Mutating a minibinder against a Bacillales DUF1036 protein

The target was a DUF1036 domain-containing protein from Bacillales, or possibly one domain of it: MPFKFRNETNLTVWLAAAFYDPTCSSKWRKQGWFRMAPGQIITLWPGPATYSDVYFFARDTNETRKWEGNEYNVVLPLGYMGFSNGLEYYFDRCWGDPNTEPNKIRRGLIGIRATADDFTYPIR

The starting design was a helical minibinder of 94 residues: DGDLVENLLDLAEELFGGQGENFRKARKNLRKVFKRLERKVDEAKSSYEVDRATPRAPLEALKVLQDAGVDVDDAEEEFFRRFNEIVKKYLASQ

The site on the target combined strands and loops. The strands supplied Y20, W28, K30, D53, Y55, N73, V74, V75, K104 and R106, and the loops supplied S26, K27, Y51, S52, N70, E71, Y72, W95, G96, D97 and N99. Every structure and outcome here came from computational prediction, and no affinity was measured.

Each candidate carried a mutation in the binder and was compared with the template, the best design up to that point. The first template was the starting design, which could not be placed on the target with confidence.

1. F80->Y, in helix 4, was expected to hurt. Tyrosine kept the aromatic ring and added a hydroxyl, making the side chain more polar at its tip. Neither version had a reliable position on the target, so the loss could not be traced to any contact. The template kept F80.

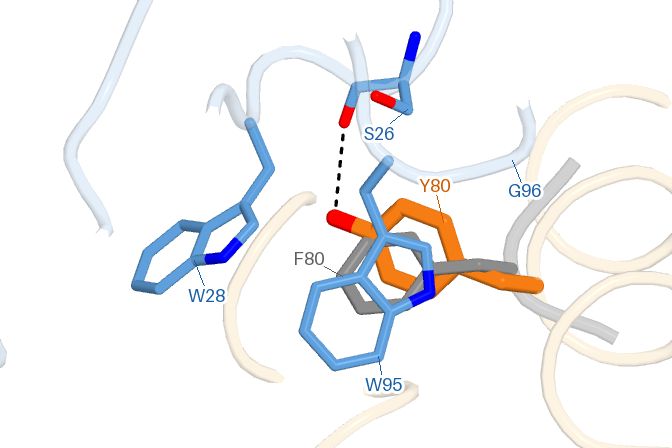
F80->Y near target S26, W28, W95 and G96, with the old side chain in gray, the new one in orange and the target's residues in blue. Dashes in these pictures mark polar contacts in a single prediction; only those that persist from model to model count as bonds in the text.

2. With K63->L, in helix 3, predicted affinity fell. A flexible, positively charged side chain gave way to a branched hydrocarbon that generally suits helices. The binding geometry was uncertain before and after, leaving the cause unknown, and the mutation was dropped.

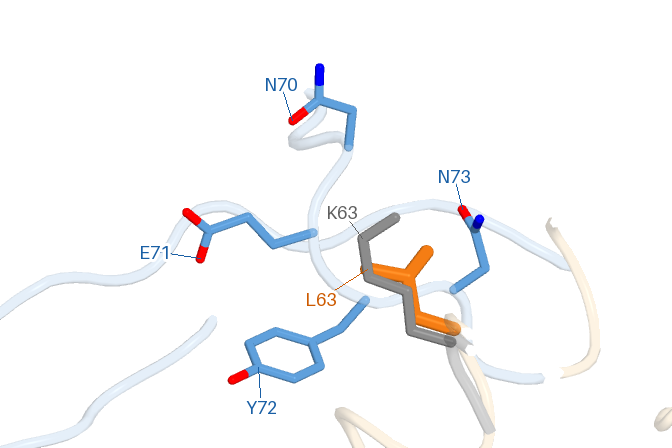
K63->L with target N70, E71, Y72 and N73.

3. E76->S, in helix 4, lowered predicted affinity. Serine has neither the reach nor the negative charge of glutamate, and it is less inclined to form a helix. Any of these could have mattered, but there was no dependable complex in which to check. E76 stayed.

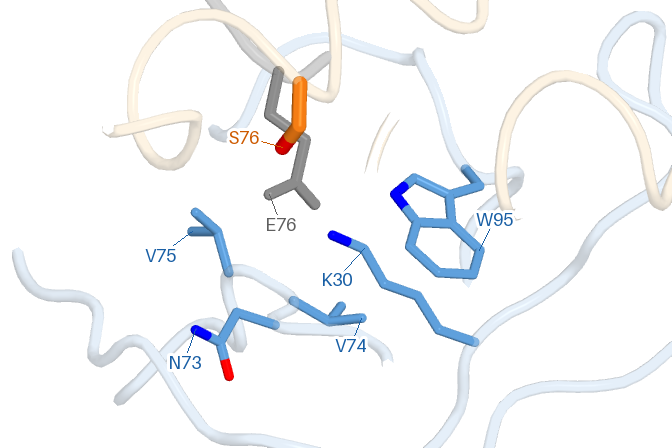
E76->S with target K30, N73, V74, V75 and W95.

4. F80->G was expected to hurt. Glycine removed the whole side chain, and it also tends to loosen a helix. With the binder's placement still unresolved, lost contact surface could not be distinguished from a less stable helix 4. The template was unchanged.

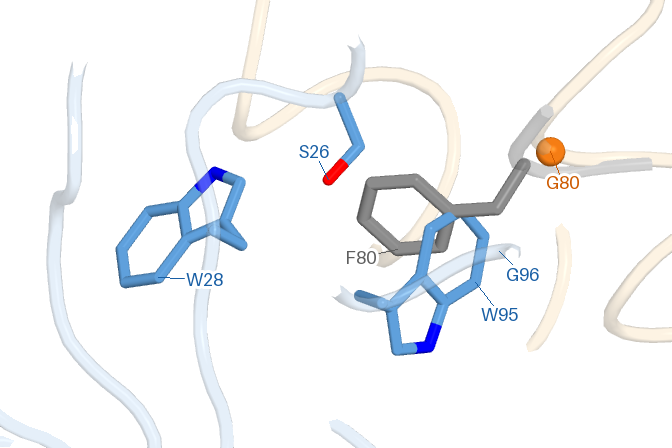
F80->G with target S26, W28, W95 and G96.

5. Predicted affinity fell with L59->V, in helix 3. Valine is still hydrophobic, but it is shorter and branches next to the backbone, which helices tolerate less well. No trustworthy contacts were available for either residue, so these remained only possible reasons. Leucine was retained.

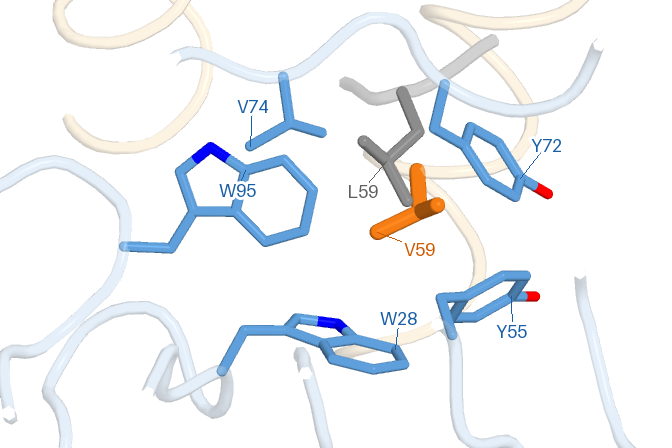
L59->V with target W28, Y55, Y72, V74 and W95.

6. K63->Y was expected to hurt. Like leucine before it, tyrosine replaced the lysine's charge with a bulky, largely nonpolar group, and it too left the binder without a convincing placement. No contact could account for the decline, and the template kept K63.

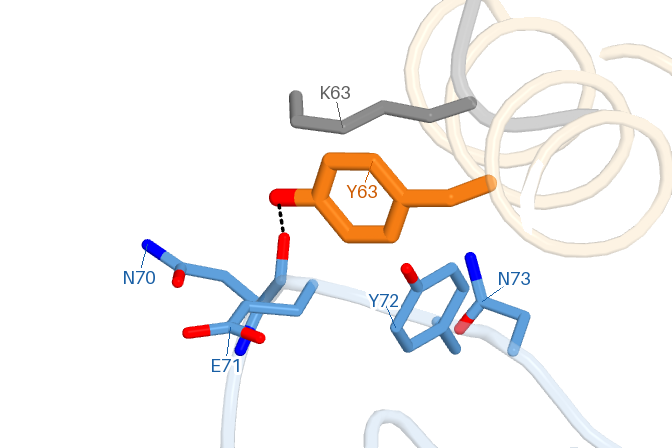
K63->Y with target N70, E71, Y72 and N73.

7. For F80->L, predicted affinity went down. Leucine preserved the hydrophobic character but gave up the flat ring. Tyrosine, glycine and leucine had now all fared worse than phenylalanine, which suggested a specific preference, although all these comparisons involved poorly defined complexes. The mutation was discarded.

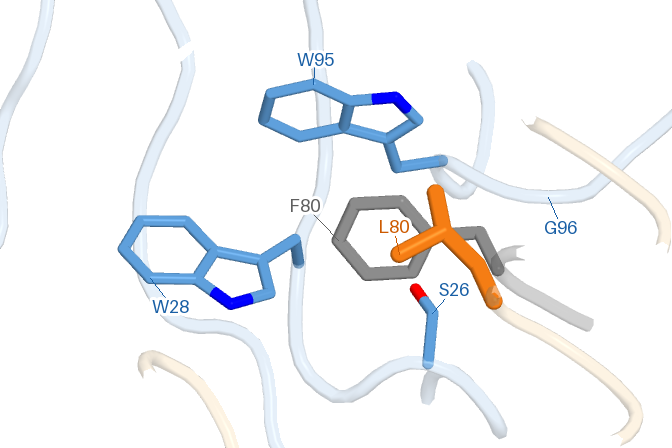
F80->L with target S26, W28, W95 and G96.

8. P55->L, in helix 3, was expected to help. Where the proline version had no reliable placement, this candidate settled onto the target. Binder L55 lay against target Y20, K27, W28 and D53 and made a backbone hydrogen bond with W28. Leucine offers a nonpolar surface well suited to aromatic rings, and it restores the backbone NH that proline lacks. The gain could therefore have come from better packing, a more regular helix, or both. This candidate became the template.

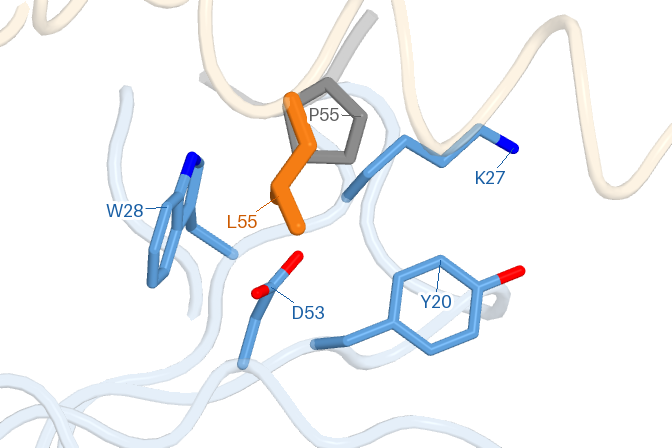
P55->L with target Y20, K27, W28 and D53.

9. Predicted affinity rose with R56->K, at the next position in helix 3. The arginine had formed a salt bridge with target D53 and a hydrogen bond with target Y55. Lysine kept both, as a positively charged hydrogen-bond donor can, but it also sat near the like charge of target R113. Meanwhile, binder L55 lost contact with target D53, and binder L59 with target W95. These changes did not explain the improvement. K56 joined L55 in the template.

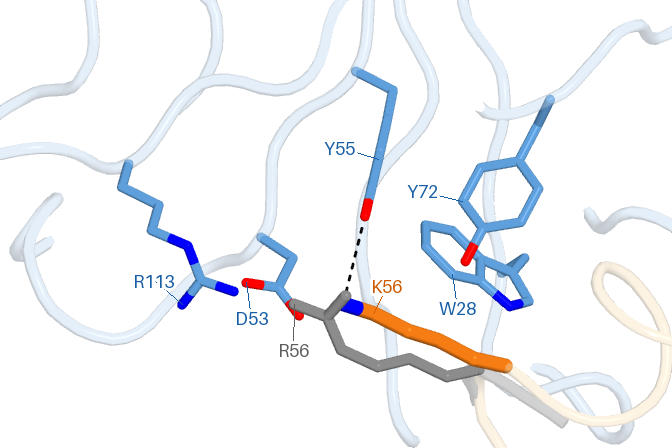
R56->K with target W28, D53, Y55, Y72 and R113.

10. E77->D, in helix 4, was expected to hurt. The glutamate had formed salt bridges with target K30 and R93 while resting on target G96 and hydrogen bonding to its backbone. Aspartate preserved the G96 interactions but lost the salt bridges, and binder K56 lost its hydrogen bond to target Y55. The charge was unchanged, so the likely problem was reach: in this arrangement, a side chain one methylene shorter seemed unable to engage the basic residues. E77 was kept.

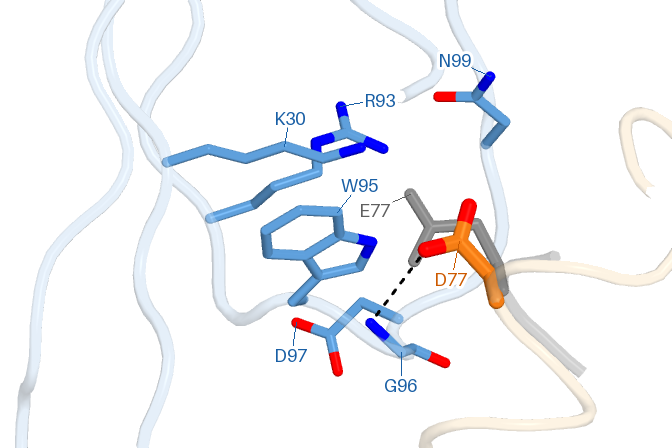
E77->D with target K30, R93, W95, G96, D97 and N99.

11. V72->D, in the loop before helix 4, left predicted affinity about the same. Valine had only grazed target R106, and aspartate did no more, forming no salt bridge despite its opposite charge. Elsewhere, binder K56 lost its hydrogen bond to target Y55, binder D73 its packing against target R106, and binder E76 its hydrogen bond to target W95. Those interactions appeared to be dispensable or offset in some way. The template stayed as it was.

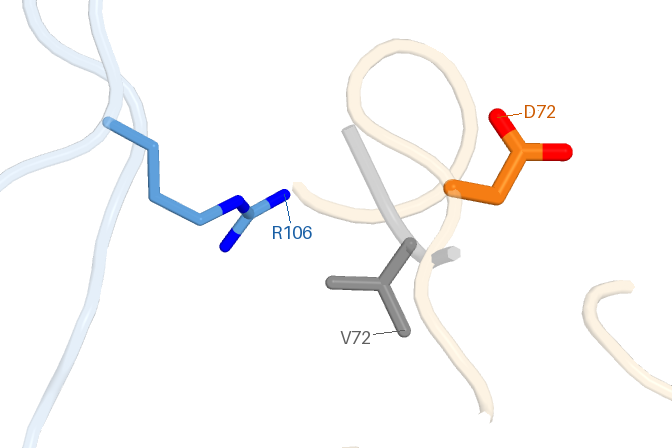
V72->D with target R106.

12. D73->H, in helix 4, brought predicted affinity down. The aspartate had rested against target V75 and R106 and formed a salt bridge with the arginine. Histidine touched the same residues but, having no negative charge, could not keep the bridge, which was the most plausible cause. Farther away, binder L55 left target K27, and binder K56 lost both its hydrogen bond to target Y55 and its unfavorable closeness to target R113. The mutation was not adopted.

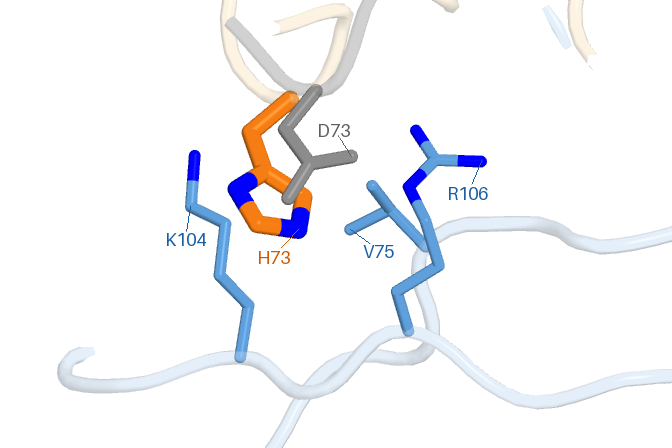
D73->H with target V75, K104 and R106.

13. E76->R was expected to hurt severely. In the template, this glutamate lay against target V74 and V75, hydrogen bonded to the V75 backbone and to target W95, and formed a salt bridge with target R106. With arginine, the binder could no longer be placed reliably at all. A larger, positive side chain facing R106 probably turned attraction into repulsion. The earlier decline with serine was also consistent with a need for an acid here, and E76 remained.

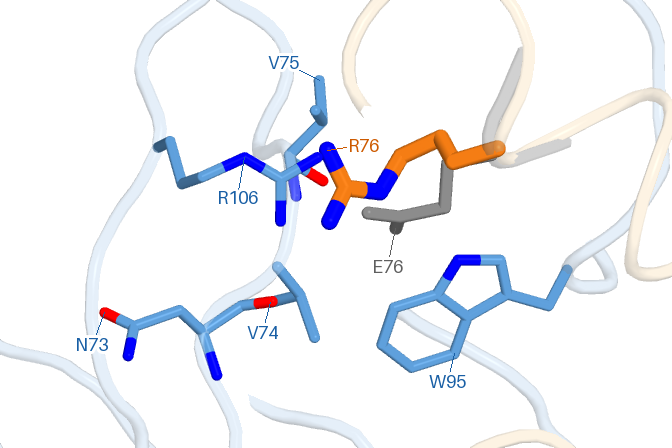
E76->R, with the variant laid onto the earlier design's pose, beside target N73, V74, V75, W95 and R106.

14. K63->N made no appreciable difference to predicted affinity. The lysine had only brushed target N70 and E71, whereas asparagine hydrogen bonded to the E71 backbone and lay against target Y72. Binder K56 was also no longer close to target R113. These changes looked favorable yet brought no gain, perhaps because a hydrogen bond at an exposed edge largely replaces one made with water. K63 stayed in the template.

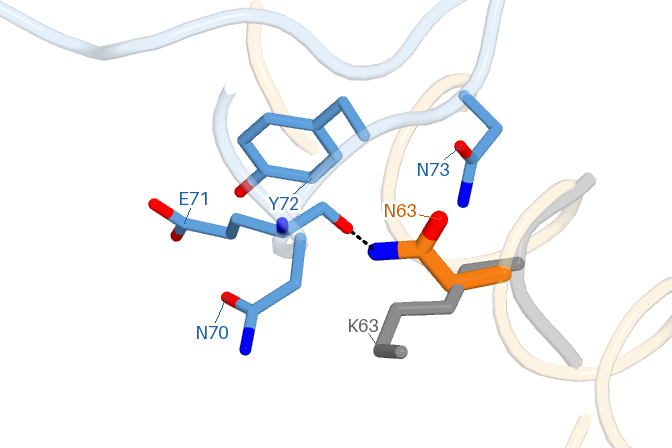
K63->N with target N70, E71, Y72 and N73.

15. When F80->Y was tried on the template carrying L55 and K56, predicted affinity fell sharply. Phenylalanine had nestled against target W28 and W95, while the tyrosine version had no dependable placement. The added hydroxyl may have crowded the tryptophans or been shielded from water without finding a partner. Together with the earlier glycine and leucine results, this suggested that the position suited a full-sized, entirely nonpolar ring. F80 was retained.

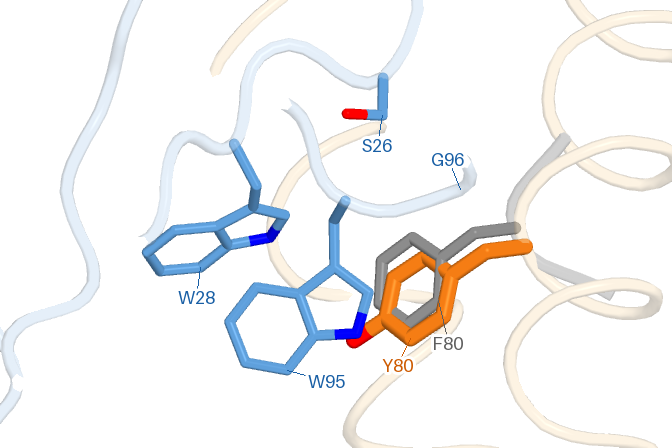
F80->Y with target S26, W28, W95 and G96.

16. D73->N was expected to hurt. Asparagine is close to aspartate in size but is neutral. It lost the salt bridge to target R106 and the close packing there and on target V75, making only glancing contact with target V75 and K104. Binder K56 lost its hydrogen bond to target Y55, and binder E76 its contact with target V74. Since both histidine and asparagine fell short, negative charge was probably what the position needed. The template kept D73.

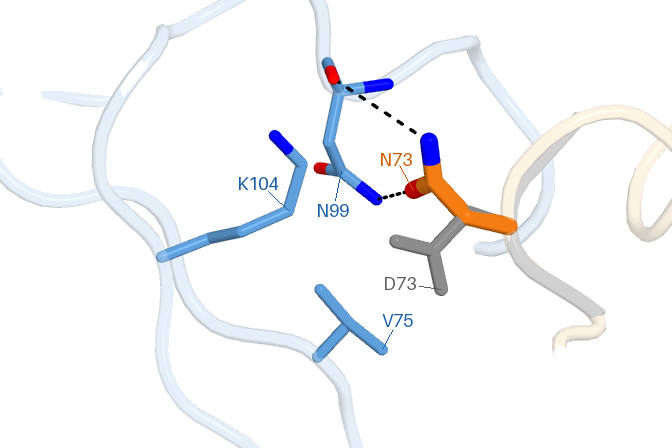
D73->N, with the old binder laid onto the new pose, beside target V75, N99 and K104.

17. With P58->F, in helix 3, predicted affinity rose by a large margin. Neither residue made lasting contact with the target, but the interface changed farther along the helix. Binder Y48 came to rest on target Y20 and hydrogen bonded to target D53, and binder D51 gained a backbone hydrogen bond with target W28. Binder L55 gave up its own backbone bond to W28 and its contacts with target Y20 and K27. The benefit was thus probably indirect: removing the proline, or adding a ring within the binder, may have reshaped helix 3 so that its earlier turns met the target. F58 entered the template.

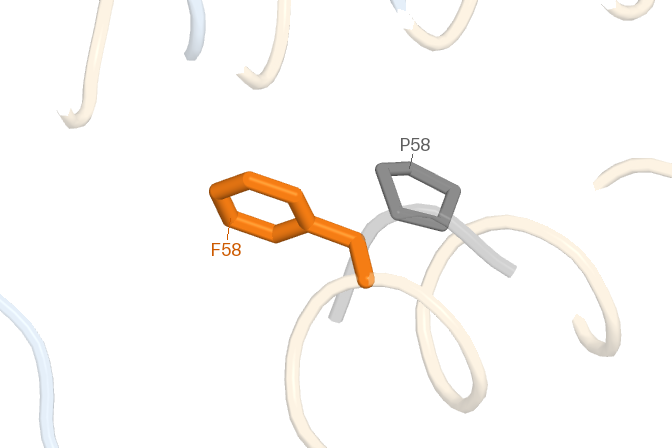
P58->F, with no target residue close enough to be drawn.

18. E77->D, repeated on the template containing F58, left predicted affinity essentially level. This time aspartate kept the salt bridge to target K30, along with the packing and backbone hydrogen bond at target G96, and gave up only the contact with target D97. The glutamate in this template had no bridge to target R93 to lose. The contrast with candidate 10 suggested that the shorter acid was tolerated when the existing salt bridging survived. E77 was kept.

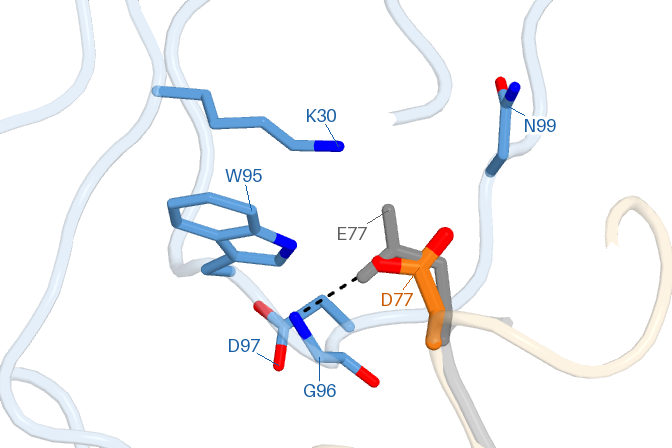
E77->D with target K30, W95, G96, D97 and N99.

The best design overall was candidate 17, which carried P55->L/R56->K/P58->F. It had a confidently modelled interface and far higher predicted affinity than the starting design.

Its sequence was: DGDLVENLLDLAEELFGGQGENFRKARKNLRKVFKRLERKVDEAKSSYEVDRATLKAFLEALKVLQDAGVDVDDAEEEFFRRFNEIVKKYLASQ

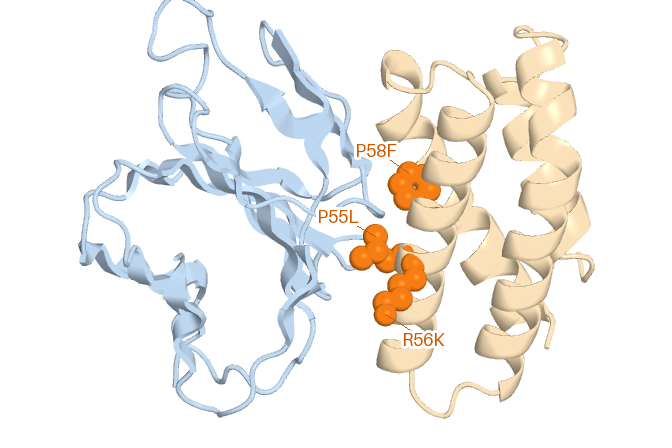
The whole final complex, with the target in pale blue, the binder in pale orange and the side chains that differ from the start as orange spheres.

On this target, the predictions favored nonpolar side chains against the aromatic residues. Binder L55 met target W28, Y55 and W95, binder L59 met target Y72 and W95, and binder F80 met target S26 and W95. Earlier in helix 3, binder Y48 and D51 engaged target Y20, while binder Y48 and R52 supplied a hydrogen bond and a salt bridge to target D53, although these positions were never varied. Lysine was preferred to arginine at binder position 56, even though it was not among the final contacts.

Along helix 4, the predictions favored acids facing the target's basic residues. Binder D73 and E76 paired with target R106, the untested binder D74 with target K104, and binder E77 with target K30. Glutamate was the safer choice at 77, since aspartate matched it on only one template.

In the binder, the predictions argued against proline at 55 or 58, loss of the negative charge at 73 or 76, and above all arginine at 76 or tyrosine at 80. On the weaker evidence of uncertain complexes, they also disfavored glycine or leucine at 80, valine at 59, and leucine or tyrosine at 63. The polar mutations at the edge, V72->D and K63->N, offered no predicted gain.